Researcher: The surface in question is on phosphinothricin acetyltransferase, where helices, strands and the loops beside them form a patch of nonpolar side chains, exposed backbone and scattered charges. The binder is a nanobody of 114 residues.

The target sequence is MPLTIRSAGEADAAACAAVYRPYVLDTAITFESDPPSDAEMARRIAAAVRSHAWLVAEDDGEIIGYAYAGPFAARPAYRWSCEVSVYLAVGRRRTGAGRALYRSLLPRLIDRGYRVAVAKTTLPNEASMGLHAALGFQLVGVHRNIGWKNGDWHDVAITQLDLVTDSEPPVEPC

The starting nanobody is DVQLQESGGGLVQAGGSLRLSCAASGSLLDMVTVGWWRQAPGKEREFVARIFFGDHIKLADSVKGRFTISIDSAENTLALQMNRLKPEDTAVYYCFAYFNRDYWGQGTQVTVSS

Here is the predicted structure of the unmutated complex.
Amino acid sequence: MPLTIRSAGEADAAACAAVYRPYVLDTAITFESDPPSDAEMARRIAAAVRSHAWLVAEDDGEIIGYAYAGPFAARPAYRWSCEVSVYLAVGRRRTGAGRALYRSLLPRLIDRGYRVAVAKTTLPNEASMGLHAALGFQLVGVHRNIGWKNGDWHDVAITQLDLVTDSEPPVEPC
Amino acid sequence: DVQLQESGGGLVQAGGSLRLSCAASGSLLDMVTVGWWRQAPGKEREFVARIFFGDHIKLADSVKGRFTISIDSAENTLALQMNRLKPEDTAVYYCFAYFNRDYWGQGTQVTVSS
């Protein structure tokens, strides 16, 4: 089955929201408690496309996952660092879509001038940790009991990939 | 551990061409970065060309338009095609790969005579 990776647009918001909703409602994989509306998802997609990237994975015209990037943190010294995230439709995990999404997303961040990608993973999550490790992300550390959801405290692992291997001064992201 | 072995170096007249090859013990397409660096006598090792995630290519400004980098996935080899060689291209050329650590080849000498 051919898998297509492409940039997202506003029209993809409903499908992305549908992929995301079970994680919001049924897990601590995301710390959001209320699923975003299609309109809010469209705003998130537009913001990410403007400054970073948002990609969808399609299988026979069905969106089965997405990946996106945004700012790591607000202070100006962080402006070359991205936080990246991937979500796959339940039942479509372990099909290679997460790897394919990241392999397309990360070069786009390089092209825009970004130098570091950071991922946050609520533990335990062997699938997510394995995906990031397979792409060369390295564990920075674990925040213990950092979030409360669904009646429990949760740990979050922080992993990082250096997108470039030189020490040249950065240029402004575009 | 990934092992890298370069070949194809040698002596060539200015304006000539050489093709360097690097055989790898692990899949080059699965690396974060694969590429070529070089070191001239008395100088620091410098970047020449790289491929990020098997697809995204960068070349040093000094070699753009003259050098081409590619992966042969069937042979699992990384190639550097060097055209219009100049004496300043004289160096030891090192194959490089990165996944969770740096992997370097032993290097192959390229000498460009005037």

How should I read the comparisons?

Modeller: Structures and binding outcomes alike are computed, with nothing measured. Each variant is built on the best design so far, the reference, and judged against it. Numbering runs sequentially along each chain and follows no antibody scheme. The starting design has no reliable placement on the target.

Researcher: What does F to R at position 53, in the binder's CDR2, do?

Modeller: Predicted binding is weaker. An aromatic ring gives way to a flexible, positively charged chain, but neither design settles into a pose, so no contact accounts for the drop.

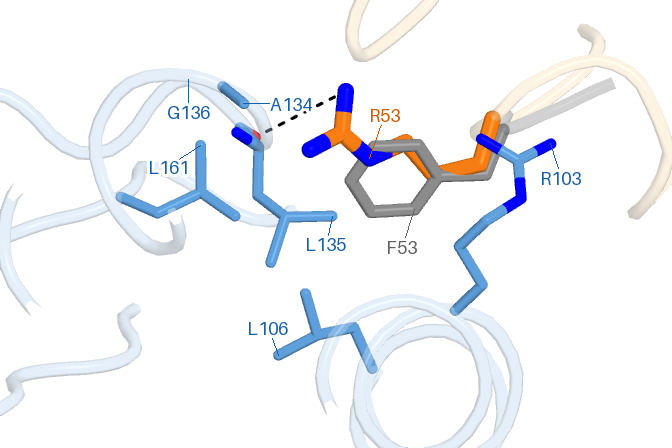
F to R at binder position 53 near target R103, L106 and L135, with the old side chain gray, the new one orange and target residues blue. Dashes in these pictures mark polar contacts in a single prediction; the text goes by what most predictions agree on, which may be fewer bonds.

Researcher: And G to D at position 54, next door?

Modeller: The calculation disfavors it. The pose stays uncertain, so I can only suggest that the loop needs glycine's flexibility or takes poorly to a negative charge.

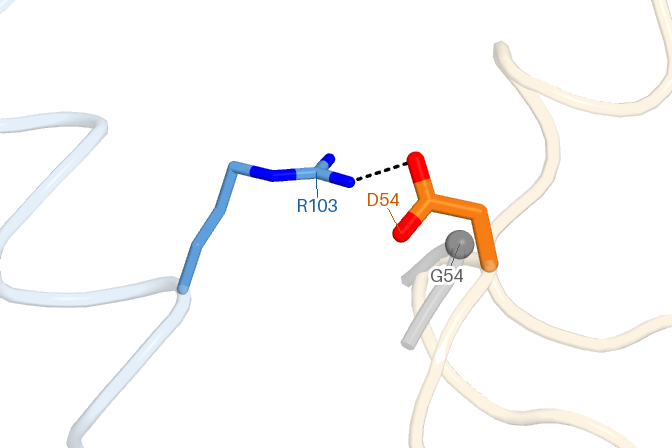
G to D at binder position 54, with target R103.

Researcher: What about F to K at position 99, in CDR3?

Modeller: Predicted binding is about the same. The variant does find a pose, with K99 lying against target G136 and hydrogen bonding to the backbone of target A134. That brings no clear gain, so the starting design remains the reference.

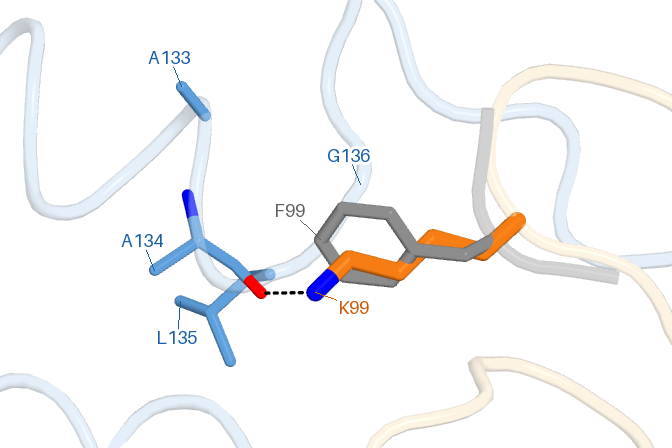
F to K at binder position 99, beside target A134 and G136.

Researcher: Suppose we take F to L at position 53.

Modeller: It is predicted to bind more weakly, again without a trustworthy pose. Leucine keeps the nonpolar character, so this result and the arginine one together suggest that the ring itself matters.

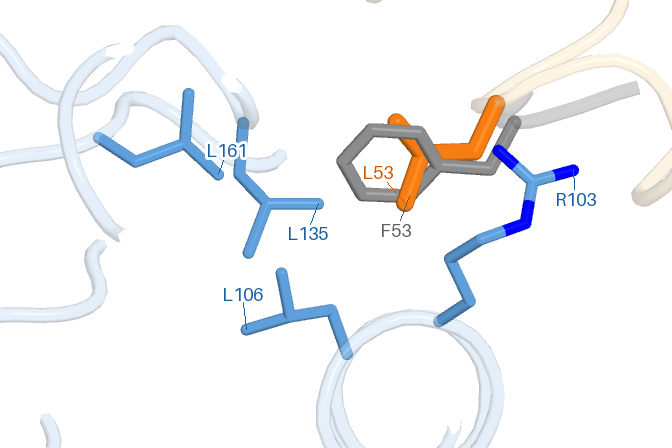
F to L at binder position 53, near target R103, L106 and L135.

Researcher: How does Y to S at position 98, in CDR3, fare?

Modeller: The modelled interaction gets weaker. Serine retains a hydroxyl but gives up a broad aromatic surface. That may be the cost, though there are no dependable contacts to compare.

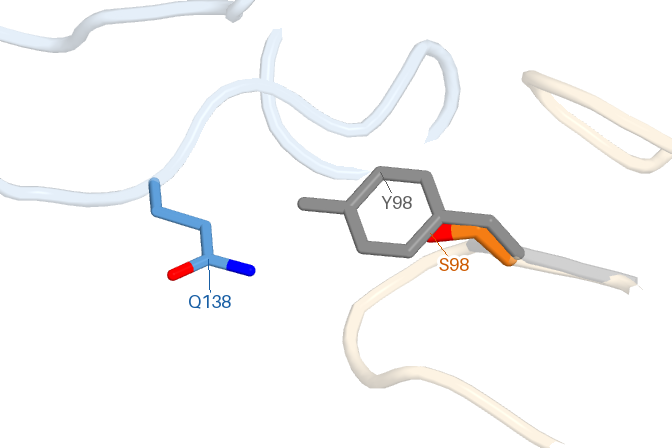
Y to S at binder position 98, with target Q138.

Researcher: And N to Q at position 100, in the same loop?

Modeller: This variant is predicted to bind far more tightly and becomes the reference. The previously unplaced nanobody now has a defined pose, in which Q100 rests against target G136 and Q138 and hydrogen bonds to the backbone of target F137. Glutamine carries the same amide as asparagine on a chain one carbon longer, which plausibly lets it reach that backbone.

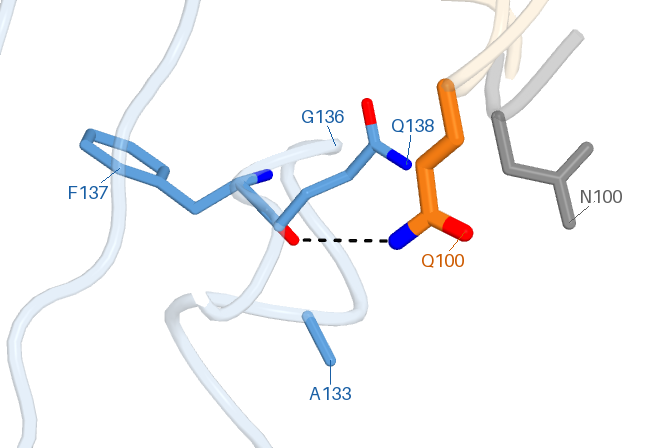
N to Q at binder position 100, beside target G136, F137 and Q138.

Researcher: With Q100 in place, what follows from D to Y at the binder's position 102?

Modeller: Predicted binding is much stronger, and this replacement is carried forward too. The aspartate has no consistent partner, whereas the tyrosine hydrogen bonds to target D162 and sits against target T165. A hydrogen bond donor probably suits this acidic stretch better than another negative charge.

Other contacts shift as well. The binder's framework W37 meets target D166, and binder Y98 gains contact with target L161 and a hydrogen bond to the backbone of target D162. Binder F53 loses touch with target L135.

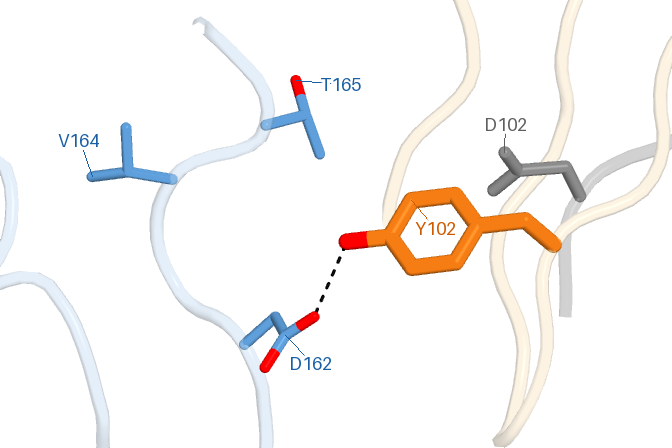
D to Y at binder position 102, with target D162, V164 and T165.

Researcher: What does F to Y at position 53 do on that background?

Modeller: It is predicted to be tolerated, with essentially no change. Both rings lie against target R103 and L106, and both residues hydrogen bond to R103 through their own backbone. Tyrosine adds a hydrogen bond to the backbone of target L135 without evident benefit, so the reference keeps F53.

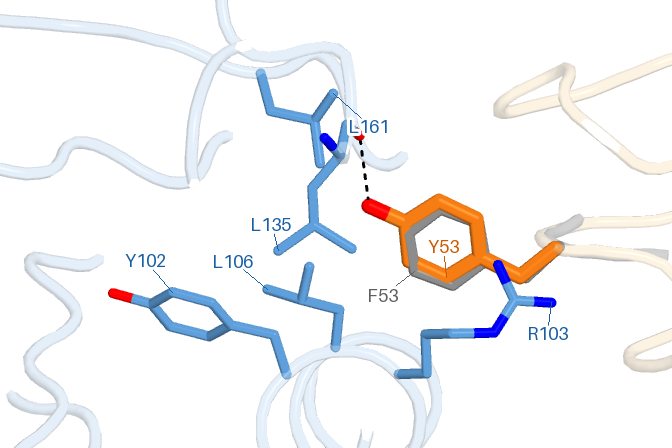
F to Y at binder position 53, among target R103, L106 and L135.

Researcher: And F to T at position 99?

Modeller: The calculation strongly disfavors it. F99 covers target A134 and G136, while threonine only grazes G136. Since the long lysine is tolerated in the starting design, I infer that reach matters here and that a short, branched side chain lacks it.

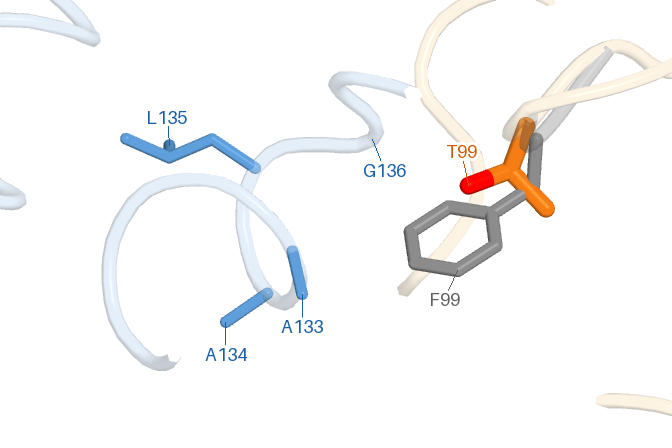
F to T at binder position 99, beside target A134 and G136.

Researcher: What about K to R at position 58, in CDR2?

Modeller: The modelled interaction is about as strong as before. K58 forms a salt bridge with target D166, while R58 finds no lasting partner in this variant. The bridge may contribute little, perhaps because it is exposed to water. The reference is unchanged.

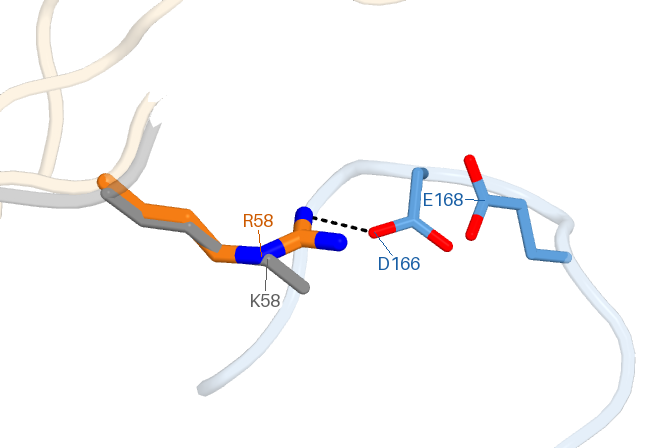
K to R at binder position 58, near target D166 and E168.

Researcher: Take these together: H to Y at position 56, F to L at position 96 and F to E at position 99.

Modeller: Predicted binding is far weaker, and the pose becomes unreliable. In the reference, H56 of CDR2 leans on target P107 and hydrogen bonds to target D111. In CDR3, F96 meets target T165 and F99 covers target A134 and G136. The variant enlarges the first side chain, shrinks the second and puts a charge on the third, so the loss cannot be assigned to any one.

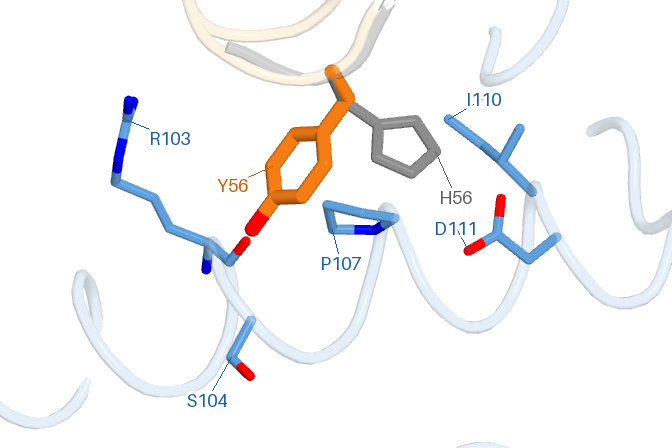
H to Y at binder position 56, laid onto the reference pose near target P107, I110 and D111.

Researcher: And R to N at position 50, F to Y at position 53 and K to R at position 58, all in CDR2?

Modeller: The combination is predicted to be advantageous and becomes the reference. R50 only brushes target I110 and T165, and N50 just skims T165. Y53 keeps the contacts with target R103 and L106 and adds its hydrogen bond to the backbone of target L135. Here R58 does preserve the salt bridge with target D166.

The replacements at 53 and 58 each make little difference alone, so removing a bulky, poorly engaged arginine at 50 may help, or the changes may cooperate. No variant isolates N50 to settle that.

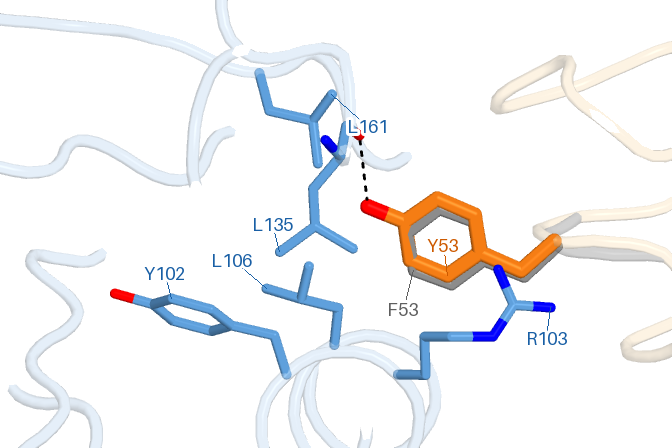
F to Y at binder position 53, among target R103, L106 and L135.

Researcher: What happens with F to P at position 52, also in CDR2?

Modeller: It is predicted to be very damaging. F52 nestles among target L106, P107, I110 and L163, a nonpolar cluster well suited to a large ring. With proline there is no credible pose. It offers much less surface and constrains the backbone, and either could be responsible.

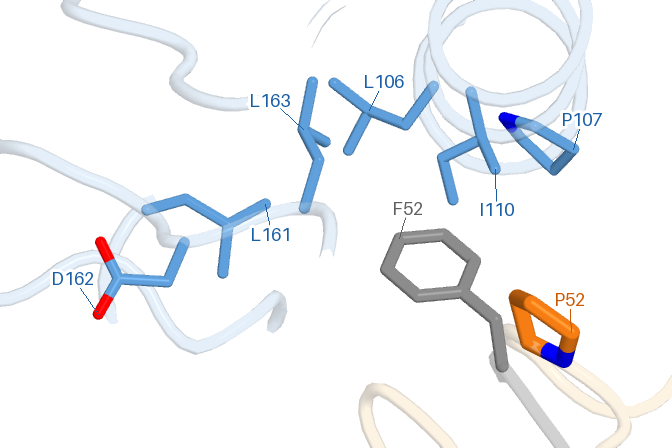
F to P at binder position 52, with target L106, P107, I110 and L163.

Researcher: And H to Q at position 56?

Modeller: The modelled interaction gets much weaker. Yet glutamine, like histidine, touches target P107 and hydrogen bonds to target D111, so the contacts do not explain the result. Histidine's compact, rigid ring may fit better, but that is conjecture.

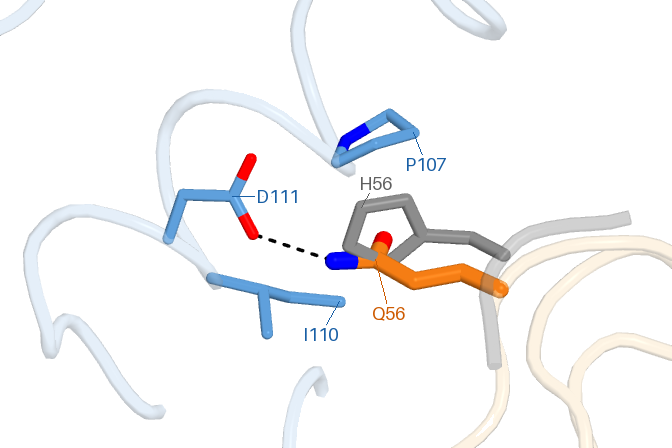
H to Q at binder position 56, beside target P107, I110 and D111.

Researcher: What about V to L at position 32, in CDR1, with Y to I at position 98 and Q to L at position 100?

Modeller: That variant is predicted to bind far more weakly and cannot be placed with confidence. In the reference, V32 touches target G136 and L161, Y98 lies along target L161 and D162, and Q100 meets target G136 and Q138. Isoleucine and leucine side chains cannot make the hydrogen bonds that Y98 and Q100 form with the target's backbone, and L32 may crowd its site. Their separate effects are unknown.

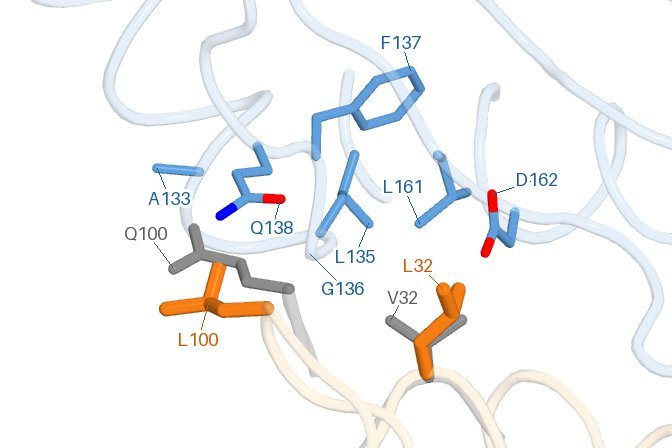
Q to L at binder position 100 and V to L at position 32, laid onto the reference pose near target G136, F137, Q138 and L161.

Researcher: Which design comes out best overall?

Modeller: The one carrying N50, Y53, R58, Q100 and Y102. It is predicted to bind far more tightly than the start, with a confidently modelled interface.

Its sequence is DVQLQESGGGLVQAGGSLRLSCAASGSLLDMVTVGWWRQAPGKEREFVANIFYGDHIRLADSVKGRFTISIDSAENTLALQMNRLKPEDTAVYYCFAYFQRYYWGQGTQVTVSS

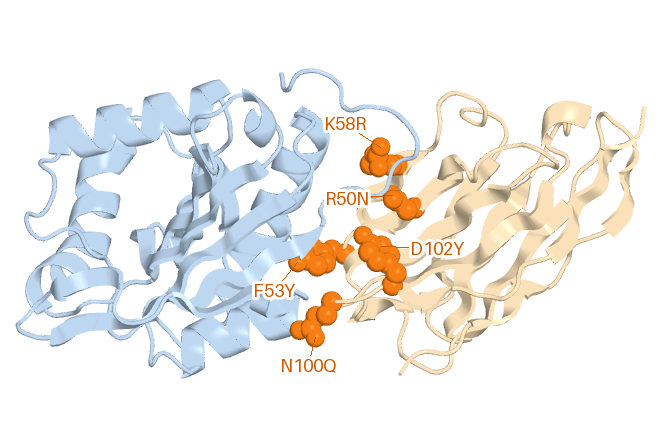
The final complex, with the target pale blue, the binder pale orange and the side chains that differ from the start as orange spheres.

Researcher: So what does this target want from a binder?

Modeller: In CDR3, the predictions favor glutamine at 100 to reach the backbone of target F137, tyrosines at 98 and 102 around target D162, and a side chain at 99 large enough to span target A134 and G136. In CDR2, they favor phenylalanine at 52 on the nonpolar cluster, an aromatic ring at 53 beside target R103 and L106, and histidine at 56 facing target D111.

Lysine or arginine serves at 58 near target D166, and N50 is supported only in combination. Binder V32 and the framework residues W37 and F47 complete the modelled interface, the latter pair along the target's D166 and S167 loop.

The predictions argue against proline at 52, aspartate at 54 or 102, and giving up the rings at 53, 56 and 98. They also discourage a short side chain at 99 and swapping CDR3's hydrogen bonding side chains for purely nonpolar ones, though that appears only in a combined variant.